# Tuning a minibinder against a polyketide cyclase/dehydrase

An arginine stands at the start of a leucine-rich helical stretch in this polyketide cyclase/dehydrase, putting a positive charge beside a hydrophobic patch. That is the site our 94-residue helical binder covers. All structures and outcomes here are computed rather than measured, and real binding may differ.

Target sequence: MILEESTEVEASPREVYHFFETMAENYERWHPDHIEFRWVDADGLVSGGEAYFEERIAGKLQRKTVRFTNVDPDRYIEFKPTPRLVGLLMPHISFTIDPRPTGCELTQRIEVRTGPIGARLNRREFDAVREHMREEGENLRRILETE

Starting binder: LLAEVLRLLFQALMGDTYRELLAEDDDEEDEEILAEEEEDEDLDEEEREEKTKALILRIFERVYKKMAKRNGKPVSPKIIKKDKKIAYEFFFGN

The arginine is the target's R84, followed by L85, L88 and L89. The binder's fourth helix lies across them, its first reaches the target's N122 and F126, and its fifth meets G118 and L121. Each design modifies the working design, the best so far.

## F90→Y

With F90→Y, predicted binding is about unchanged. The ring still packs on the target's I117, G118 and L121. It gains a hydrogen bond to N122 but loses backbone bonds to T114 and G115, perhaps an even trade. F90 stays.

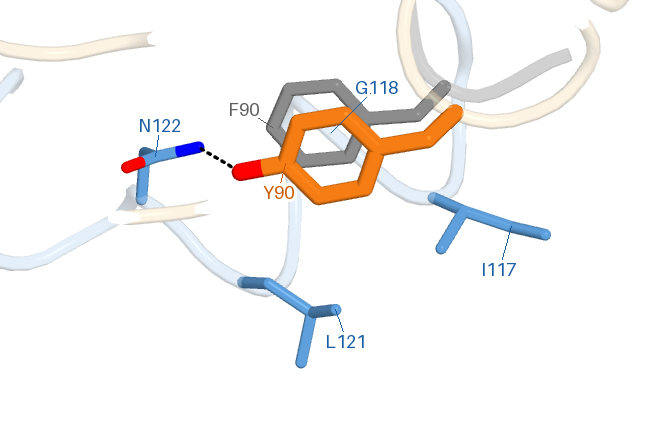
F90→Y beside target I117, G118, L121 and N122, with the old side chain gray, the new one orange and the target blue. The close-ups each come from a single predicted structure, whose polar contacts are dashed; some don't hold up in repeat predictions, and the text doesn't count them.

## T17→M/E20→Q/K53→Y

T17→M/E20→Q/K53→Y produces far weaker predicted binding and is dropped. Previously, T17 grazed the target's L61 and R63, E20 formed a salt bridge with R63, and K53 sat near the like-charged R113. Losing the bridge may matter, but the variant has no reliable pose to inspect.

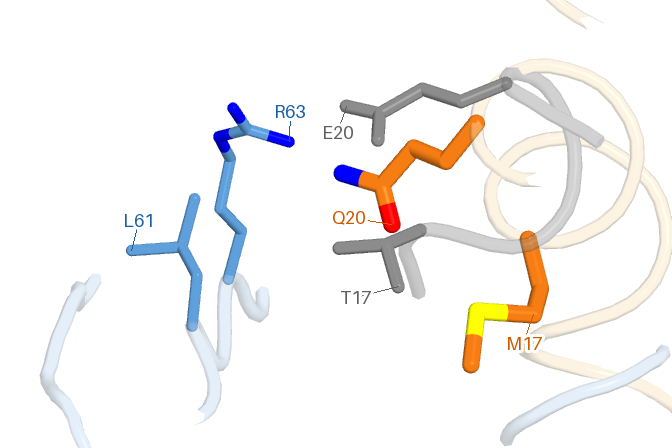
T17→M/E20→Q near target L61 and R63, overlaid on the earlier pose.

## E37→I

The computed verdict on E37→I is much worse binding. E37 only brushed the target's R84 and L85, and the variant cannot be placed confidently, so contacts offer little explanation. E37 stays.

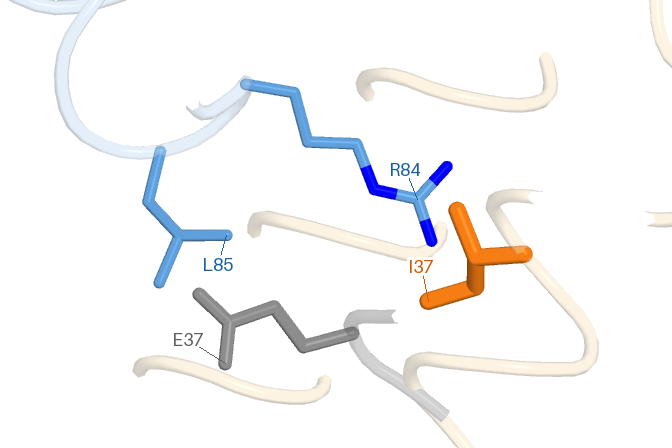
E37→I near target R84 and L85, overlaid on the earlier pose.

## T52→D

Against the working design, T52→D ranks higher for predicted binding. Threonine packed on the target's R84, L85 and L88. Aspartate gives up L88 but forms a salt bridge with R84, while the binder's E37 gains a backbone hydrogen bond to R84 and packing on L85. Pairing that charge probably steadies the patch. This becomes the working design.

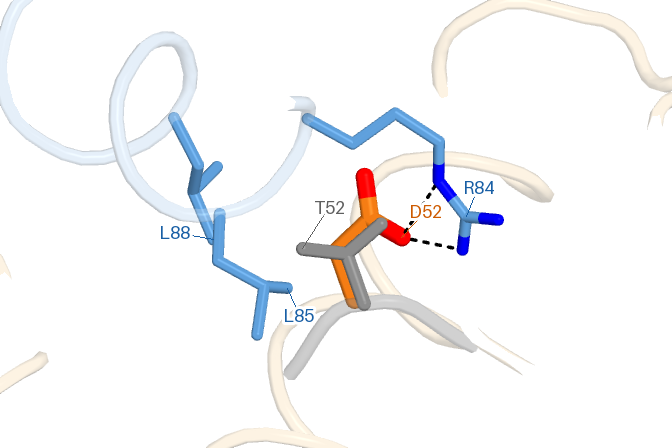
T52→D with target R84, L85 and L88.

## F10→L/E37→Q/K53→V

The predicted affinity of F10→L/E37→Q/K53→V comes out behind. Leucine keeps phenylalanine's contacts with the target's N122 and F126, and position 53 still only skims L88. Q37, however, loses its hold on R84 and L85, and the binder's Q11 trades hydrogen bonds to K60 and E125 for one to N122. Any of these could contribute, and none of the changes is kept.

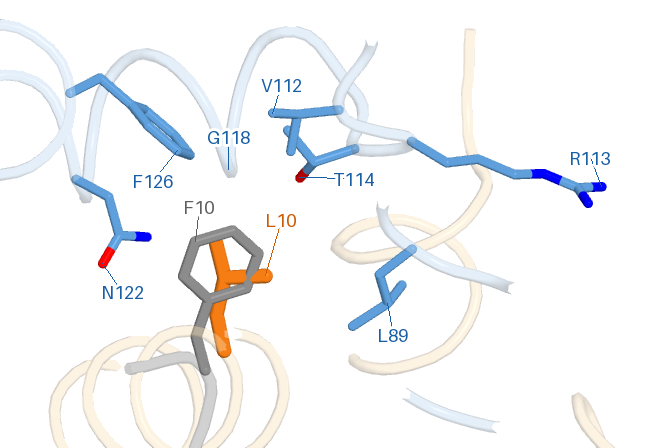
F10→L among target L89, T114, N122 and F126.

## F90→Y with D52 present

On this background, F90→Y makes predicted binding deteriorate. Tyrosine keeps phenylalanine's contacts and adds a hydrogen bond to the target's N122, while the binder's E37 slips off L85. The local contacts do not explain the decline. F90 stays.

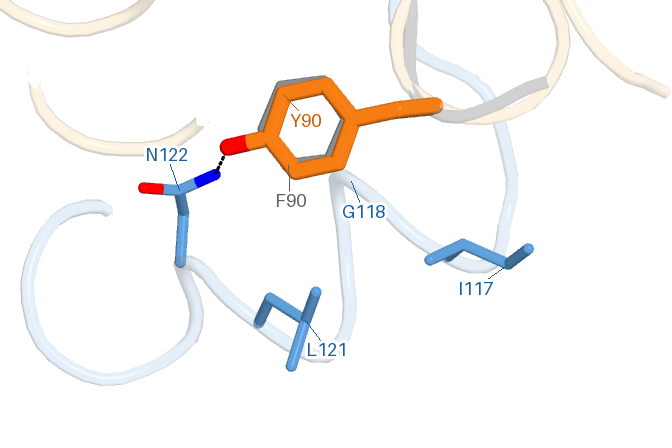
F90→Y beside target I117, G118, L121 and N122.

## F10→I

F10→I gives far weaker modelled binding and is discarded. Isoleucine still touches the target's N122 and F126 and adds L89, which the binder's I56 loses. A short, branched side chain may fill this space poorly, though the contacts hardly account for so large a drop.

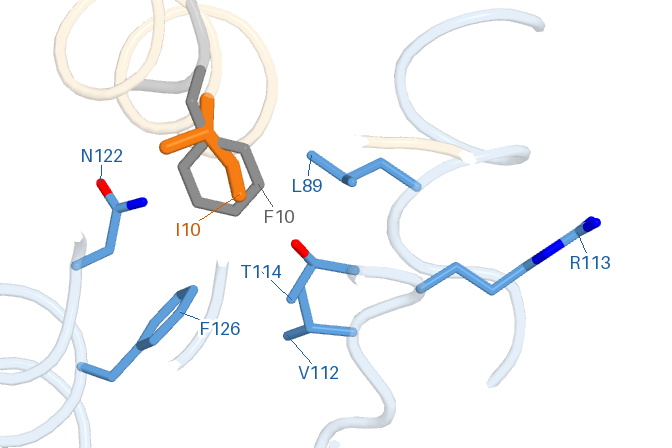
F10→I among target L89, N122 and F126.

## E37→Y/F90→T

For E37→Y/F90→T, the prediction is worse binding. Y37 keeps glutamate's contacts and adds a hydrogen bond to the backbone of the target's R84, although the binder's E39 loses its bond to that residue. T90 loses the G115 backbone bond and the packing on G118 and L121. Removing the ring is a plausible cost, but is not tested alone. Neither change is kept.

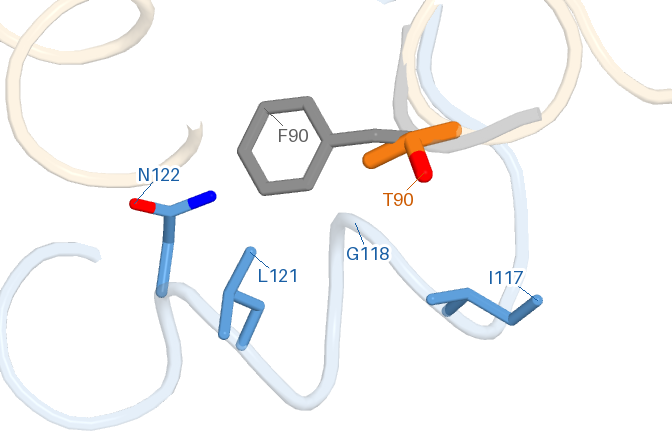
F90→T beside target I117, G118, L121 and N122.

## Q11→F

Q11→F ranks about level with the working design for predicted binding. Glutamine hydrogen-bonded to the target's K60 and E125, whereas phenylalanine packs on N122 and E125. Those bonds appear replaceable, but with no gain Q11 stays.

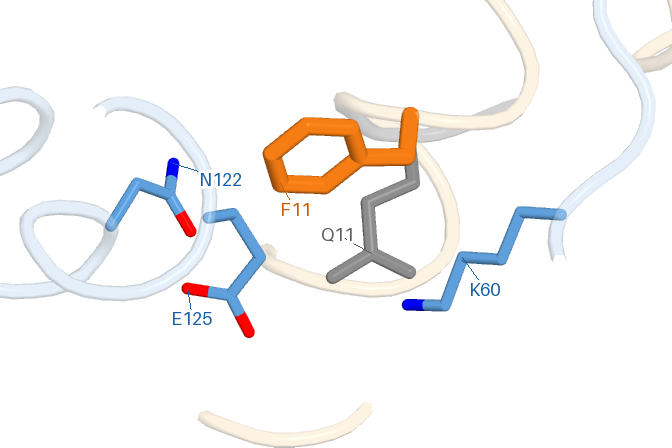
Q11→F near target K60, N122 and E125.

## L55→N

The modelled affinity of L55→N falls behind. Both side chains pack on the target's L85, but a polar amide is presumably a poorer partner for leucine than another hydrocarbon. L55 stays.

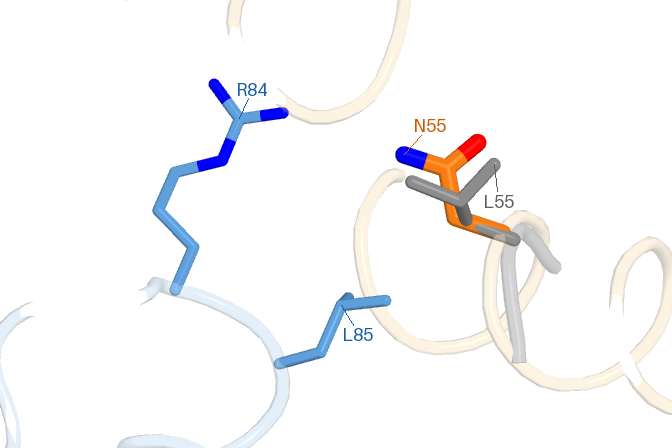
L55→N beside target R84 and L85.

## E37→M/I59→T

With E37→M/I59→T, predicted binding deteriorates sharply. M37 keeps the packing on the target's L85 but loses the backbone bond to R84, and T59 gives up isoleucine's light touch on L85. Either could be responsible, and both are dropped.

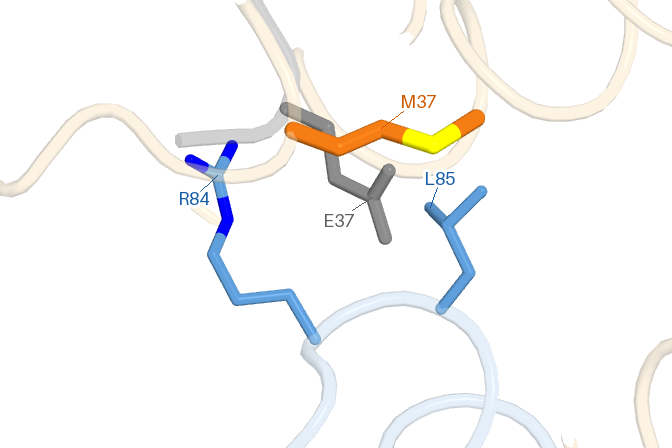
E37→M beside target R84 and L85.

## F10→R/M14→L/D16→N

F10→R/M14→L/D16→N produces tighter predicted binding. R10 preserves the packing on the target's N122 and F126 and adds hydrogen bonds to T114, N122 and the G118 backbone. Arginine's long stem and polar tip seem suited to this mixed surface. L14 loses methionine's contact with V112 but keeps L89, M90 and the backbone bond to K64. N16 still packs on P83 and V86 and adds a bond to the R63 backbone. The credit cannot be divided, and all three enter the working design.

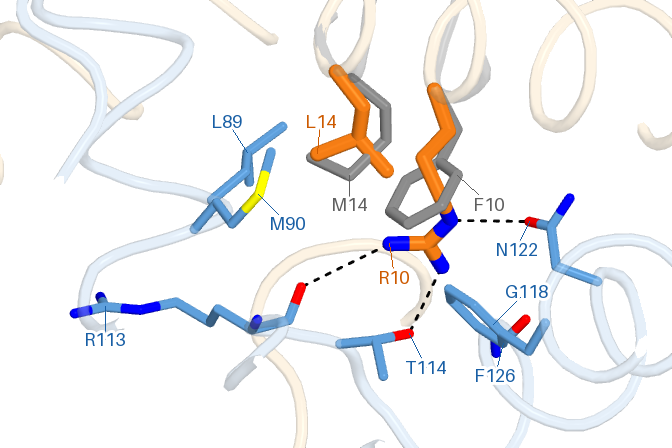
F10→R/M14→L among target L89, M90, T114, G118, N122 and F126.

## F90→Y with R10 present

Here the computed verdict on F90→Y is worse binding. Tyrosine again bonds to the target's N122, but the binder's R10 loses its bonds to N122 and G118. The hydroxyl may be competing with the arginine. F90 stays.

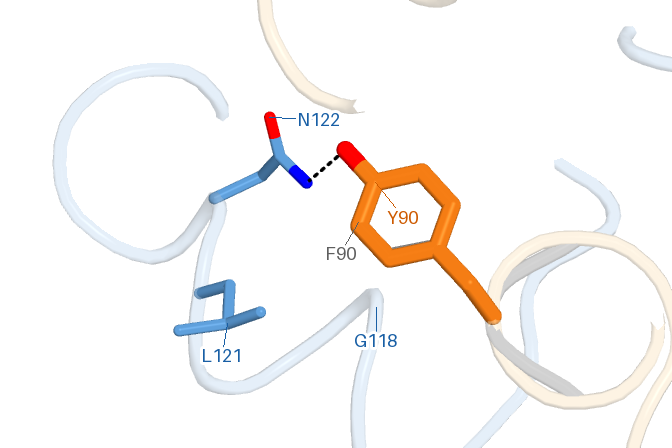
F90→Y beside target G118, L121 and N122.

## Q11→N/N16→R/D52→E

Q11→N/N16→R/D52→E ranks far lower for predicted binding and is discarded. Q11 had packed on the target's K60 and E125, N16 had bonded to the R63 backbone, and D52 had paired with R84. Arginine near R63 could be repelled, and a longer acid could fit badly, but without a trustworthy pose these are guesses.

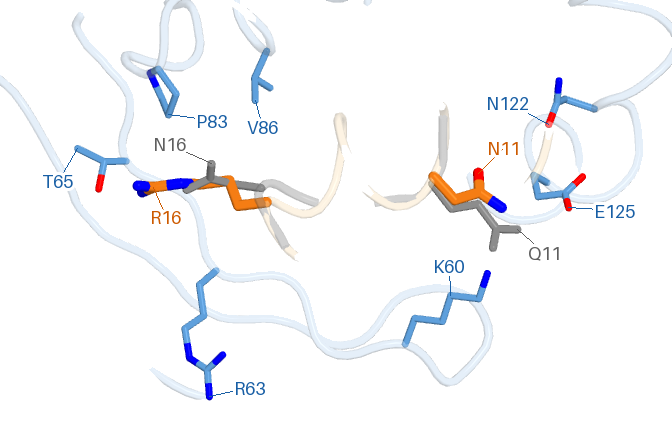
Q11→N/N16→R near target K60, R63, P83, V86 and E125.

## E37→A/R48→Q

The predicted affinity of E37→A/R48→Q comes out ahead. R48 held a positive charge close to the target's R84, and the neutral Q48 packs against it instead. A37 keeps the backbone bond to R84 and the packing on L85, so neither requires glutamate, and the binder's E36 adds another backbone bond to R84. Relief of repulsion is a likely contributor, though not isolated. Both changes are carried forward.

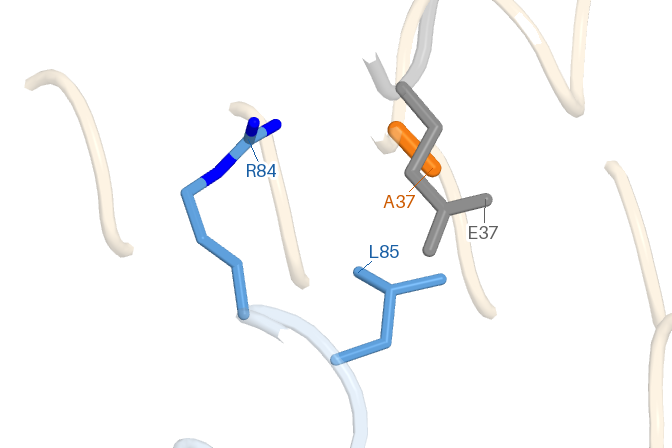
E37→A beside target R84 and L85.

## L14→K/N16→G/F90→Y

With L14→K/N16→G/F90→Y, predicted binding deteriorates greatly. K14 gains a salt bridge to the target's E125 but leaves L89, and G16 loses the R63 bond and the packing on P83 and V86. Y90 bonds to N122, while the binder's R10 loses its bonds to N122 and G118 and its packing on F126. The losses probably add up, and nothing is kept.

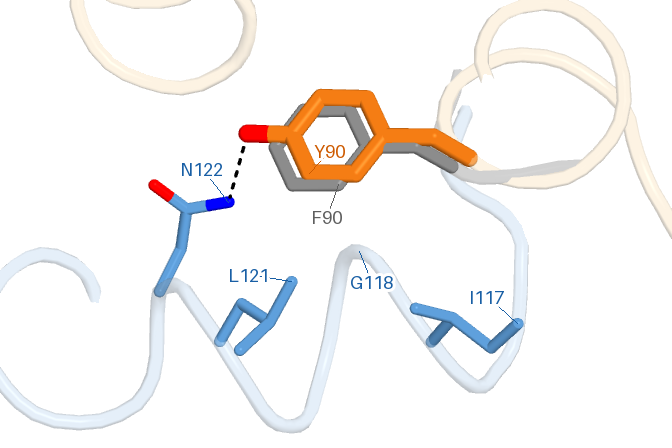
F90→Y beside target I117, G118, L121 and N122.

## F92→V

F92→V yields far weaker predicted binding. Valine still touches the target's R113 but no longer reaches L88. The binder's R10 also exchanges its hydrogen bonds to T114, G118 and N122 for a salt bridge with E125, suggesting that the large ring helps seat the whole region. F92 stays.

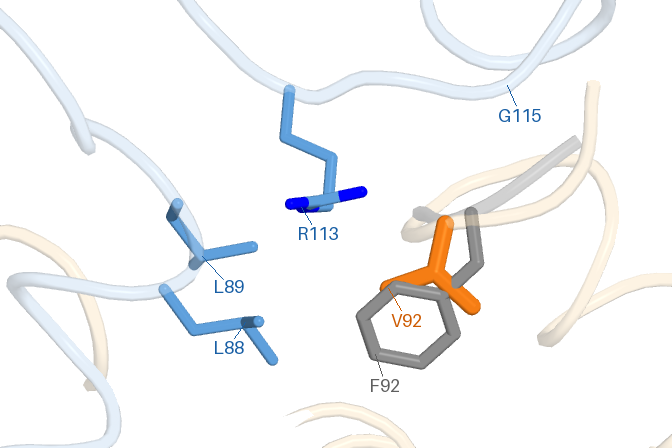
F92→V near target L88, L89, R113 and G115.

## What the target wants

The best design carries F10→R/M14→L/D16→N/E37→A/R48→Q/T52→D and is predicted to bind far better than the start, with a confidently modelled interface.

Final binder: LLAEVLRLLRQALLGNTYRELLAEDDDEEDEEILAEAEEDEDLDEEEQEEKDKALILRIFERVYKKMAKRNGKPVSPKIIKKDKKIAYEFFFGN

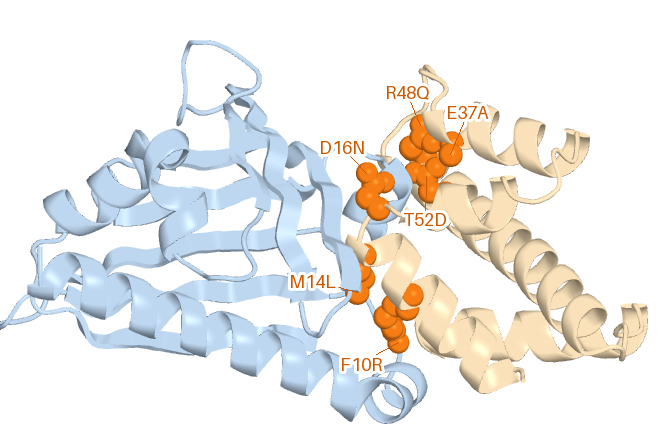
The final complex, with the target pale blue, the binder pale orange and the changed side chains as orange spheres.

Around the target's R84, the predictions favor aspartate at binder position 52 and, as a pair, neutral glutamine at 48 and alanine at 37, with backbone hydrogen bonds from 36, 37 and 39. The target's L85, L88 and L89 are best covered by hydrophobic side chains, here L13, L14, L55, I56 and F92.

Near the target's T114 and N122, the favored design has arginine at binder position 10, both packing and hydrogen-bonding, and phenylalanine at 90 against G118 and L121. The binder's N16 and E20 hold the target's R63, while position 11 accepts glutamine or phenylalanine.

The predictions argue against isoleucine at binder positions 10 or 37, asparagine at 55, valine at 92, and tyrosine at 90, especially alongside R10. An added hydrogen bond is not enough on its own, particularly when a neighbor loses its own to make room.